Biochemist: Which surface of the type IV pilus assembly protein PilZ does this antibody Fv cover? Numbering runs sequentially along each chain.

The target: MGLPRGAGIINLPIKDKTTLYASYMPFIKGGAIFVPTPRQYKLGEEVFVVLTLPDDAERIPLTGKVVWVNHRSQGQRPAGFGLQLVGEQGDIARRKIEAQLGGSLQSDKPTYTL

The starting binder: VH: DVQLQESGPSLVKPSQTLSLTCSVTGDSVSSSFWSWIRKFPGNRLEYMGYVQAGGLTYYNPSLKSRISITRDTSKNQYYLDLNSVTTEDTATYYCANGGLRYWGQGTLVTVSA VL: DIVLTQSPATLSVTPGNSVSLSCRASQSVSIYLHWYQQKSHESPRLLIKAASTRLSGIPSRFSGSGSGTDFTLSINSVETEDFGMYFCQQYRGGLFTFGGGTKLEIK

Modelled complex:
């Protein structure tokens, strides 16, 4: 099996629509998804994230670059990073996220990044 | 709830650097992202760029060689530097939060000899 | 860059009447479009987020609709404080861009 050794696979199981809304970053070109984590990441770092969406057993493997960093938790904004949604799997993820969020895409509630 | 206020000179000579400060209360410049926007005579608005929580900047490609956006988290301020200005840079400059919901009052900067 | 074209450039209206302001995008921006009001000597004020979500504190006579490339801001029963400039702004295409504006003025 050709899985990377020493490089962690980052699992992102998003269990509900409220968390999905807070994690989604439509203002990034192509969209991005925020991954809460106490581990520090650098902008531009390549990461591998396995995304699971609410009520959907399909795992979406995402490879991409860190395009956003919250260095520490502040209020409603946890420490973590944003992964840009790129390529075929990124497009699939973006379409599924926006389909699940539906009317929530229009919410004015705070997110993990805004 | 978030308040932003621009400060800096109202007159800058051509070829010099335009430098502005945005002072923020009600939120931290170390989180989210923080924007500069300008409005030209004739009511055209241009997004200039931002600095984000991790320190990454994004710049409008038309300005990329001349613009710098920085911050000082201890003062809760962020800054615009625009190098090598011309009369075409005469505009009202605004700072705004990441959602572009809260804007400063704006400051008119005239570039003139 | 995504170009936003607003029409009409100027819209004259008698208070009490209703108007619609148009914003067309050069390519799809999905629902990622904001509407702002700017009165003389004031900063822009966000009215409508994400095509149709009115912010708290914004009068119910304001509403937004549309998706993709065609968007409308509607003002039912225009009041005298509504006169000023209206801008649309998109946030889908990397660089945020603004429309050229519609001036709403008294007839």
């Amino acid at each position: 099996m050709g899985l990377p050794r020493g490089a962690g696979i980052i699992n992102l199981p998003i269990k509900d629509k409220t968390t999905l809304y807070a994690s989604y970053m439509p203002f990034i070109k192509g969209g991005a998804i925020f991954v809460p984590t106490p581990r520090q990441y650098k902008l531009g770092e390549e990461v591998f994230v396995v995304l699971t969406l609410p009520d959907d057993a399909e795992r979406i493997p995402l490879t991409g670059k860190v395009v956003w960093v919250n260095h520490r938790s502040q209020g409603q904004r946890p420490a973590g990073f944003g992964l840009q949604l790129v390529g075929e799997q990124g497009d699939i993820a973006r379409r599924k996220i926006e389909a699940q969020l539906g009317g929530s895409l229009q919410s004015d509630k705070p997110t993990y990044t805004l | 709830d978030v308040q932003l206020q621009e400060s800096g000179p109202s007159l800058v000579k051509p070829s010099q650097t335009l430098s502005l400060t945005c002072s923020v209360t009600g939120d931290s410049v170390s989180s989210s992202f923080w924007s500069w926007i300008r409005k030209f005579p004739g009511n055209r608005l241009e997004y200039m760029g931002y600095v984000q929580a991790g320190g990454l900047t994004y710049y409008n490609p038309s300005l990329k060689s001349r613009i710098s956006i920085t911050r000082d988290t201890s003062k809760n301020q962020y800054y615009l530097d625009l190098n090598s200005v011309t009369t075409e840079d005469t505009a009202t400059y605004y700072c705004a939060n990441g959602g572009l919901r809260y804007w400063g009052q704006g400051t008119l900067v005239t570039v003139s000899a | 860059d995504i170009v936003l074209t607003q029409s009409p450039a100027t819209l004259s209206v008698t208070p009490g009447n209703s108007v619609s302001l148009s914003c067309r995008a050069s390519q799809s921006v999905s629902i990622y479009l904001h509407w702002y009001q700017q009165k003389s000597h004031e900063s822009p004020r966000l009215l409508i987020k994400a095509a149709s979500t009115r912010l708290s504190g914004i009068p119910s006579r304001f509403s937004g609709s549309g998706s993709g490339t065609d968007f409308t801001l509607s003002i039912n029963s225009v009041e005298t404080e509504d006169f000023g400039m209206y801008f649309c702004q998109q946030y889908r295409g990397g660089l945020f861009t603004f429309g050229g504006g519609t001036k709403l003025e008294i007839k």

Structural biologist: Mostly loops, plus a strand beside VH and helical residues beside VL. I mark binder residues VH or VL; all others belong to PilZ. Every structure and binding change here is computed rather than observed. Each design modifies the reference, meaning the best so far.

Biochemist: How do VH Y50F and A53V change binding? The tyrosine grazes Ile28, and the alanine lightly touches Trp68 through His71.

Structural biologist: They sharply erode predicted binding, leaving no reliable pose. The missing hydroxyl or the bulkier valine could be responsible.

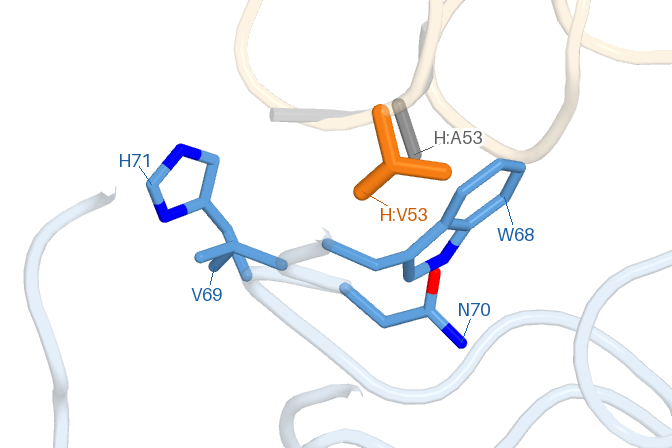
VH A53V overlaid on the earlier pose near Trp68 through His71, with the old side chain gray, the new orange and target residues blue. In every panel, a dashed line is a polar contact in that particular model; the discussion ignores those that don't recur across predictions.

Biochemist: How do VH D27G and G98R compare with the reference? The aspartate forms a salt bridge with Arg77, and the glycine brushes Leu114.

Structural biologist: They probably underperform it badly, and the binder's placement becomes uncertain. Losing a charge pair and adding a long, positive side chain are both plausible costs.

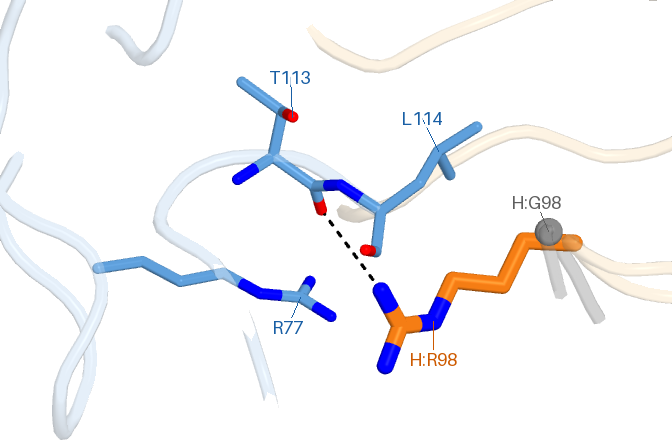
VH G98R beside Arg77, Thr113 and Leu114.

Biochemist: VL Arg92 pairs with Glu98 and lies near the similarly charged Arg94. Is R92Y tighter, looser or the same?

Structural biologist: Much looser, by prediction. There is no dependable pose to inspect, but this reference may rely on that salt bridge.

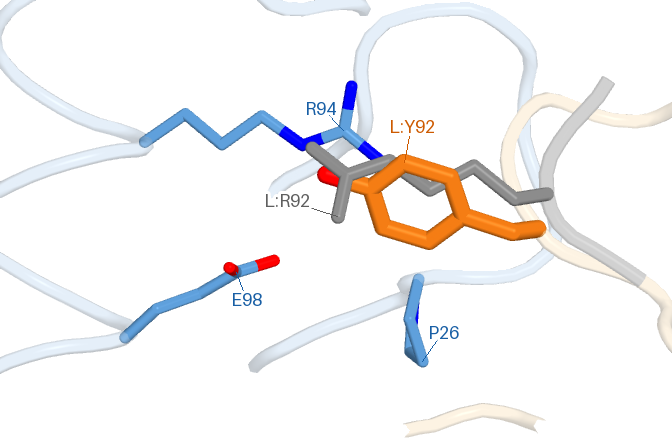
VL R92Y with Pro26, Arg94 and Glu98.

Biochemist: What does VH Q52F do? The glutamine rests against Trp68 and hydrogen-bonds to the backbone of Val67 and Val69.

Structural biologist: It weakens modelled binding, with no clear pose. Phenylalanine's ring cannot supply those hydrogen bonds, which probably matters along a strand edge.

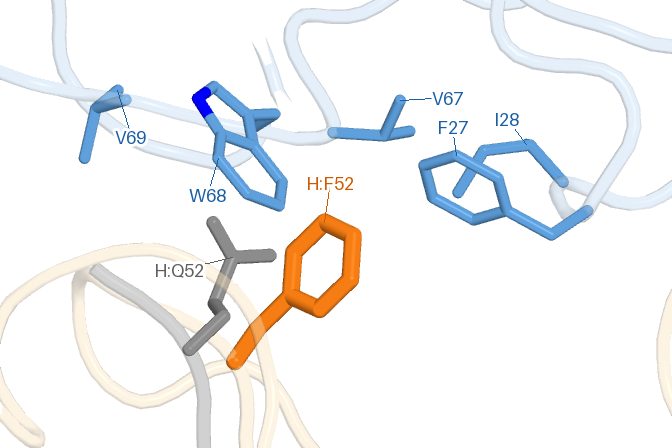
VH Q52F near Val67, Trp68 and Val69.

Biochemist: How does VH L56I measure up? The leucine leans on Leu43.

Structural biologist: It likely falls far below the reference. No pose is convincing, so contacts cannot explain it, though branching nearer the backbone may fit poorly.

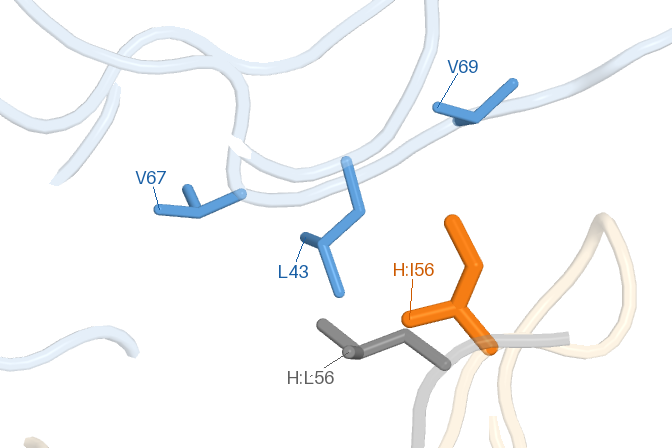
VH L56I beside Leu43, Val67 and Val69.

Biochemist: Your verdict on VH A53N, where alanine skims Trp68 through His71?

Structural biologist: Far looser in the prediction, without a settled pose. Asparagine is larger and more polar, and there may be little room here.

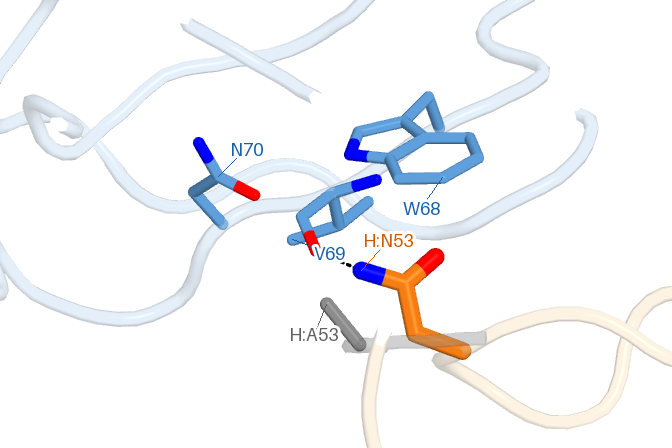
VH A53N with Trp68, Val69 and Asn70.

Biochemist: What is the effect of VL T53P and F96V? The threonine contacts Gln106 and hydrogen-bonds to its backbone; the phenylalanine just reaches Phe27.

Structural biologist: Computed binding drops steeply, and the new contacts are uncertain. Proline removes a hydroxyl and may distort CDR-L2, while valine gives up an aromatic ring.

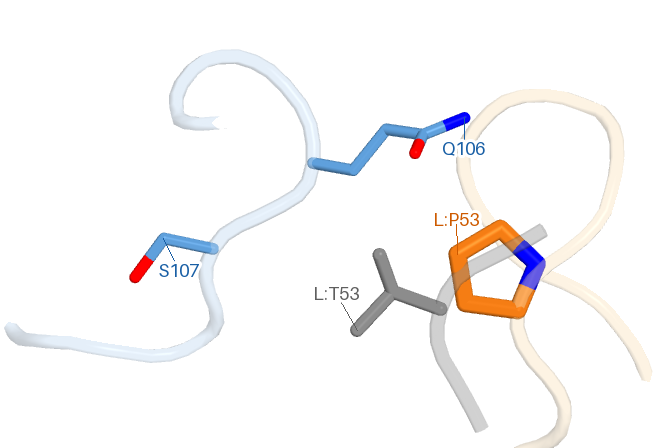
VL T53P next to Gln106 and Ser107.

Biochemist: How do VH A53M and G54A fare? The alanine lightly meets Trp68 through His71, and the glycine shares a backbone hydrogen bond with Val69.

Structural biologist: Probably far worse than the reference, with no trustworthy pose. Either swap might crowd CDR-H2, and glycine permits backbone angles that alanine resists.

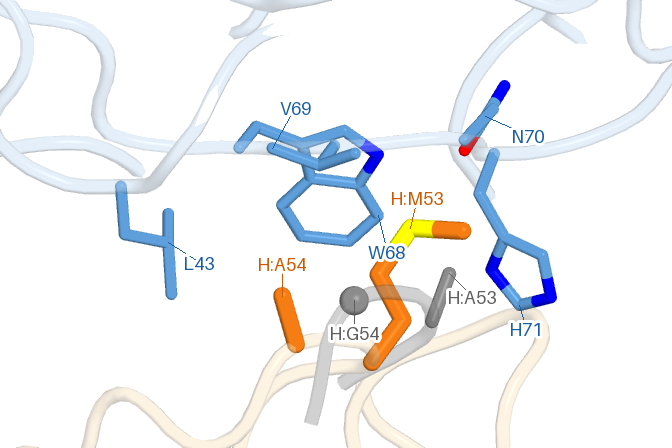
VH A53M and G54A near Leu43 and Trp68 through His71.

Biochemist: Tighter, looser or unchanged for VH S30D with VL S52A? These serines hydrogen-bond to Gln74 and Gln106, respectively.

Structural biologist: Looser, as modelled, and the geometry is unresolved. The cost could come from the added charge or from losing either hydroxyl.

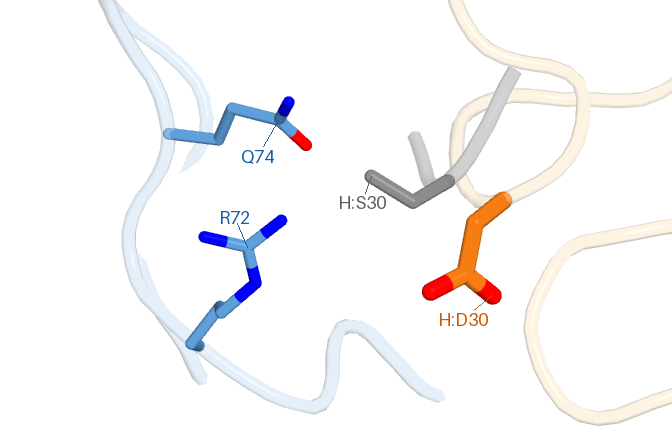
VH S30D beside Arg72 and Gln74.

Biochemist: What happens with VH S30M and F33K? The serine bonds to Gln74, and the phenylalanine nestles among Phe27, Trp68 and Leu114.

Structural biologist: Expected binding erodes severely, and no firm pose emerges. I suspect lysine's charge suits that hydrophobic patch poorly, though methionine may contribute.

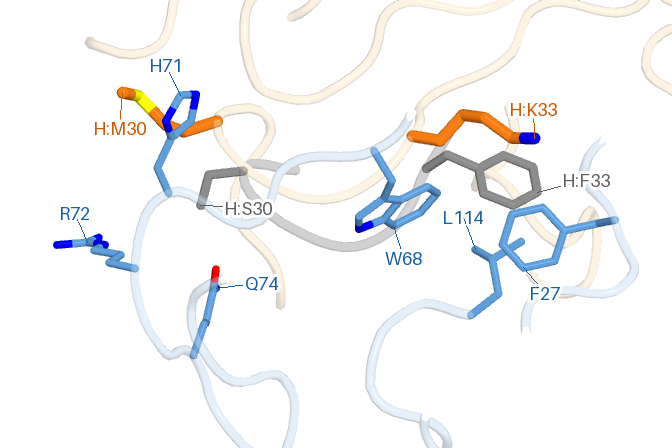
VH F33K and S30M with Phe27, Trp68, Gln74 and Leu114.

Biochemist: How does VH S30G compare, changing only that partner of Gln74?

Structural biologist: It probably matches the reference, which remains the starting design. Glycine makes no persistent contact, suggesting that the serine's hydrogen bond is dispensable.

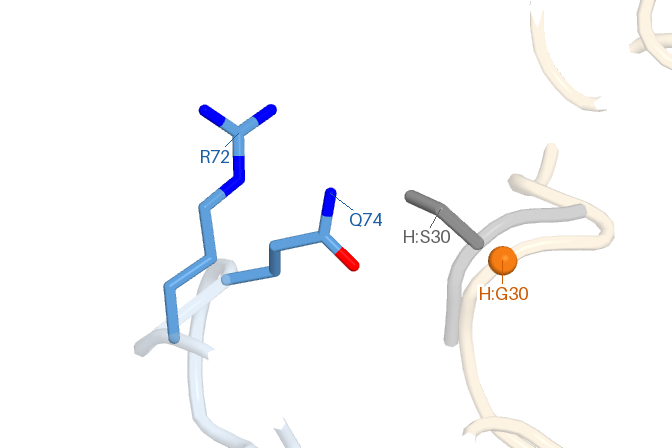
VH S30G near Arg72 and Gln74.

Biochemist: Your call on VH D27Q and G54Y? The aspartate pairs with Arg77, and the glycine bonds to Val69's backbone.

Structural biologist: Much looser by computation, with no credible pose. Glutamine lacks the charge for a salt bridge, and tyrosine may not fit where glycine does.

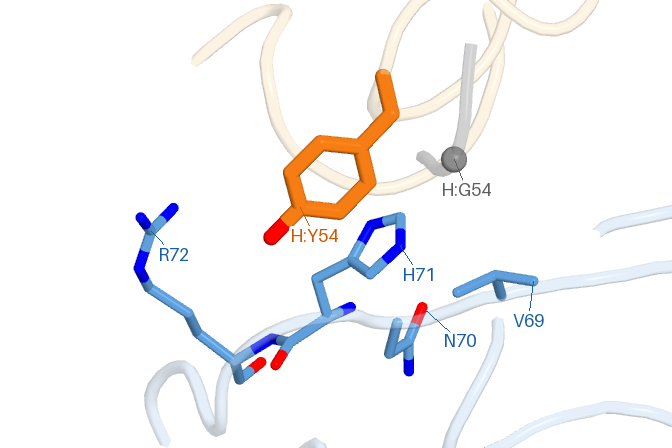
VH G54Y alongside Val69 through Arg72.

Biochemist: How do VL S30F and Y32F alter binding? The serine grazes Glu98; the tyrosine lies against Pro26 and Glu98, hydrogen-bonding to the latter.

Structural biologist: They boost predicted binding, and both enter the reference. VL Phe30 covers Glu98, Leu101 and Gly102, while VL Phe32 meets Tyr24, Pro26 and Glu98. VL Gly93 also gains a backbone hydrogen bond with Pro26. Broader nonpolar packing may outweigh the lost hydroxyl bond, though neither swap can take sole credit.

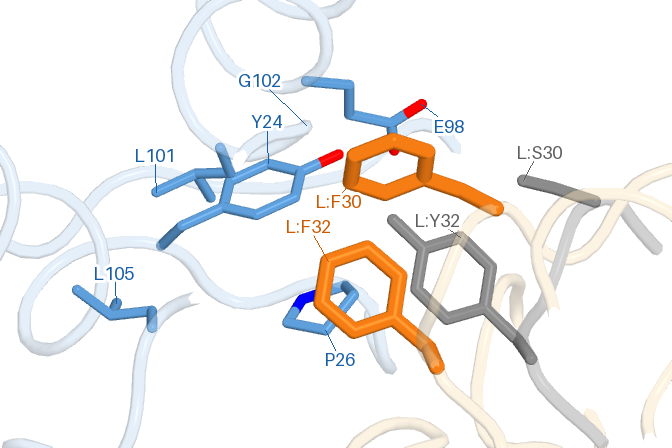
VL S30F and Y32F among Tyr24, Pro26, Glu98, Leu101 and Gly102.

Biochemist: How does VH S32G with VL G93D compare? The serine hydrogen-bonds to Thr113's backbone, and the glycine to Pro26's.

Structural biologist: The pair probably outperforms the reference and carries forward. VL Asp93 keeps the Pro26 bond, adds one to Gly30's backbone and forms a salt bridge with Arg94. VH Gly32 only brushes Trp68, Asn70 and Arg77. Elsewhere, VL Ser56 bonds to Asp108, and VL Gly94 to Phe27's backbone. The charge pairing is an attractive explanation, but the swaps are not separated.

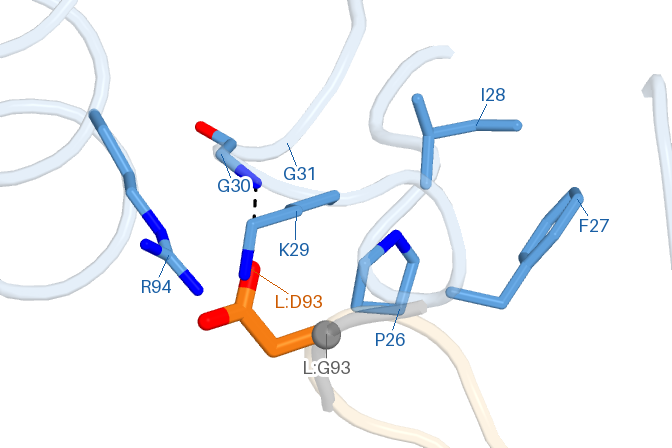
VL G93D with Pro26, Lys29, Gly30 and Arg94.

Biochemist: And the verdict on VL R92Y in this reference? The arginine still pairs with Glu98 near Arg94.

Structural biologist: Tighter, by prediction, so it is kept. Tyrosine lies against Arg94 and Glu98 and hydrogen-bonds to both. VL Ile31 takes over Leu101 and Gly102 from VL Phe30 and also gains Leu105. The same swap fares badly in the starting design, so context matters. Perhaps VL Asp93 now anchors the loop, making the arginine's salt bridge expendable, although the backgrounds differ by four swaps.

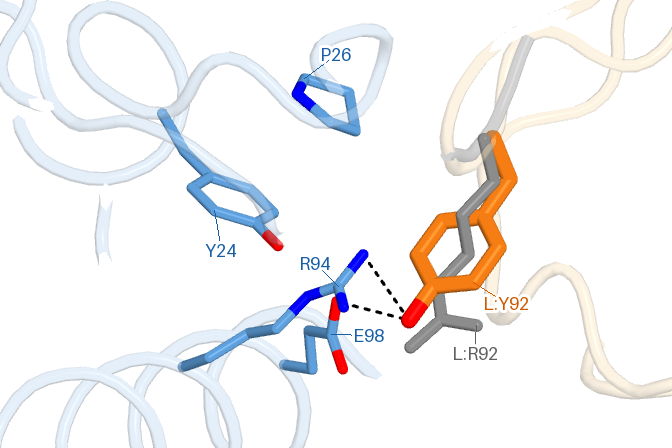
VL R92Y near Tyr24, Pro26, Arg94 and Glu98.

Biochemist: What does VL F32V do? That ring sits against Tyr24 and Pro26.

Structural biologist: It greatly erodes modelled binding and leaves the pose in doubt. Valine is probably too short to cover a surface that tyrosine and phenylalanine both reach.

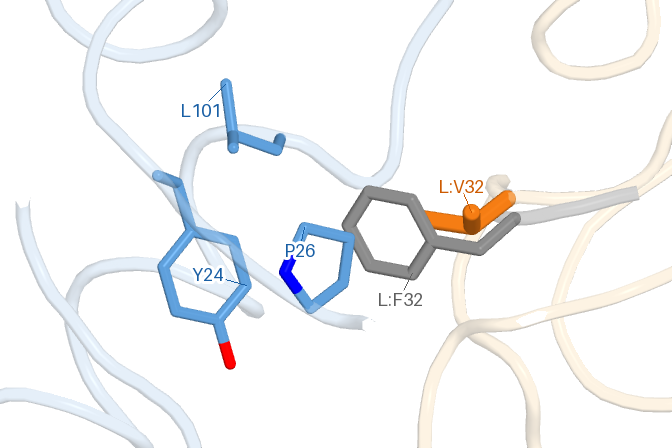
VL F32V overlaid on the earlier pose beside Tyr24, Pro26 and Leu101.

Biochemist: How do VH G54I and VL K49R rate? The glycine now skims Leu43 and Val69; the lysine contacts Asp108 and bonds to the backbone of Asp108 and Lys109.

Structural biologist: They probably trail the reference by a wide margin, with no secure placement. Isoleucine may crowd CDR-H2, or arginine's broader tip may miss lysine's hydrogen bonds.

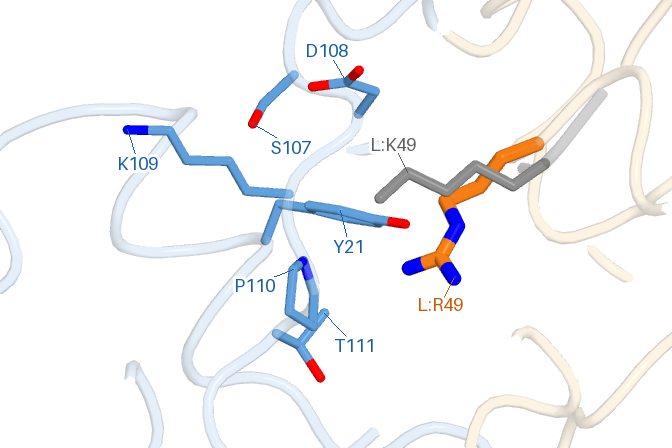
VL K49R overlaid on the earlier pose near Ser107, Asp108 and Lys109.

Biochemist: Is VH Y50I tighter, looser or the same? The tyrosine makes slight contact with Phe27 and Ile28.

Structural biologist: Far looser in the prediction, with no reliable pose. Such light contacts do not explain that; the tyrosine may support the antibody's own loops.

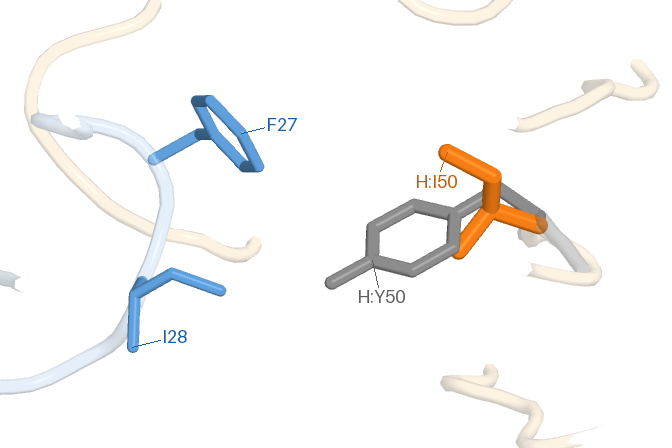
VH Y50I overlaid on the earlier pose beside Phe27 and Ile28.

Biochemist: Which design is best overall?

Structural biologist: The one combining VH S32G with VL S30F, Y32F, R92Y and G93D. It is predicted to be far better than the start, with a confidently modelled interface.

Its sequence: VH: DVQLQESGPSLVKPSQTLSLTCSVTGDSVSSGFWSWIRKFPGNRLEYMGYVQAGGLTYYNPSLKSRISITRDTSKNQYYLDLNSVTTEDTATYYCANGGLRYWGQGTLVTVSA VL: DIVLTQSPATLSVTPGNSVSLSCRASQSVFIFLHWYQQKSHESPRLLIKAASTRLSGIPSRFSGSGSGTDFTLSINSVETEDFGMYFCQQYYDGLFTFGGGTKLEIK

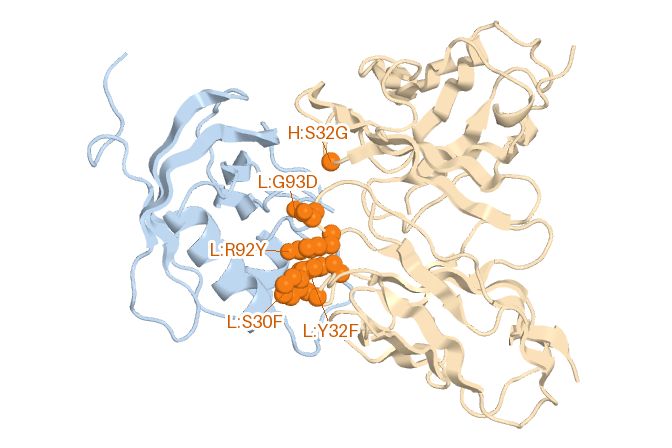
The whole final complex, with PilZ pale blue, the binder pale orange and side chains that differ from the start as orange spheres.

Biochemist: So what does PilZ want from a binder?

Structural biologist: The predictions favor aromatic packing bordered by well-placed polar groups. VL Phe32 covers Tyr24 and Pro26, VL Phe30 meets Glu98, and aliphatic VL Ile31 reaches Leu101 and Leu105. Acidic VL Asp93 pairs with Lys29 and Arg94 in the final model, and VL Tyr92 suits Arg94 and Glu98 once the other swaps are present. The predictions also favor keeping VH Phe33 in its hydrophobic patch, VH Asp27 opposite Arg77, and VH Gln52 and VL Lys49 as hydrogen-bond partners for the target's backbone.

They disfavor trading the rings at VL 32 or VH 50 for small branched side chains, placing isoleucine at VH 56, and enlarging VH Ala53 or VH Gly54, although the evidence for that glycine comes only from paired swaps.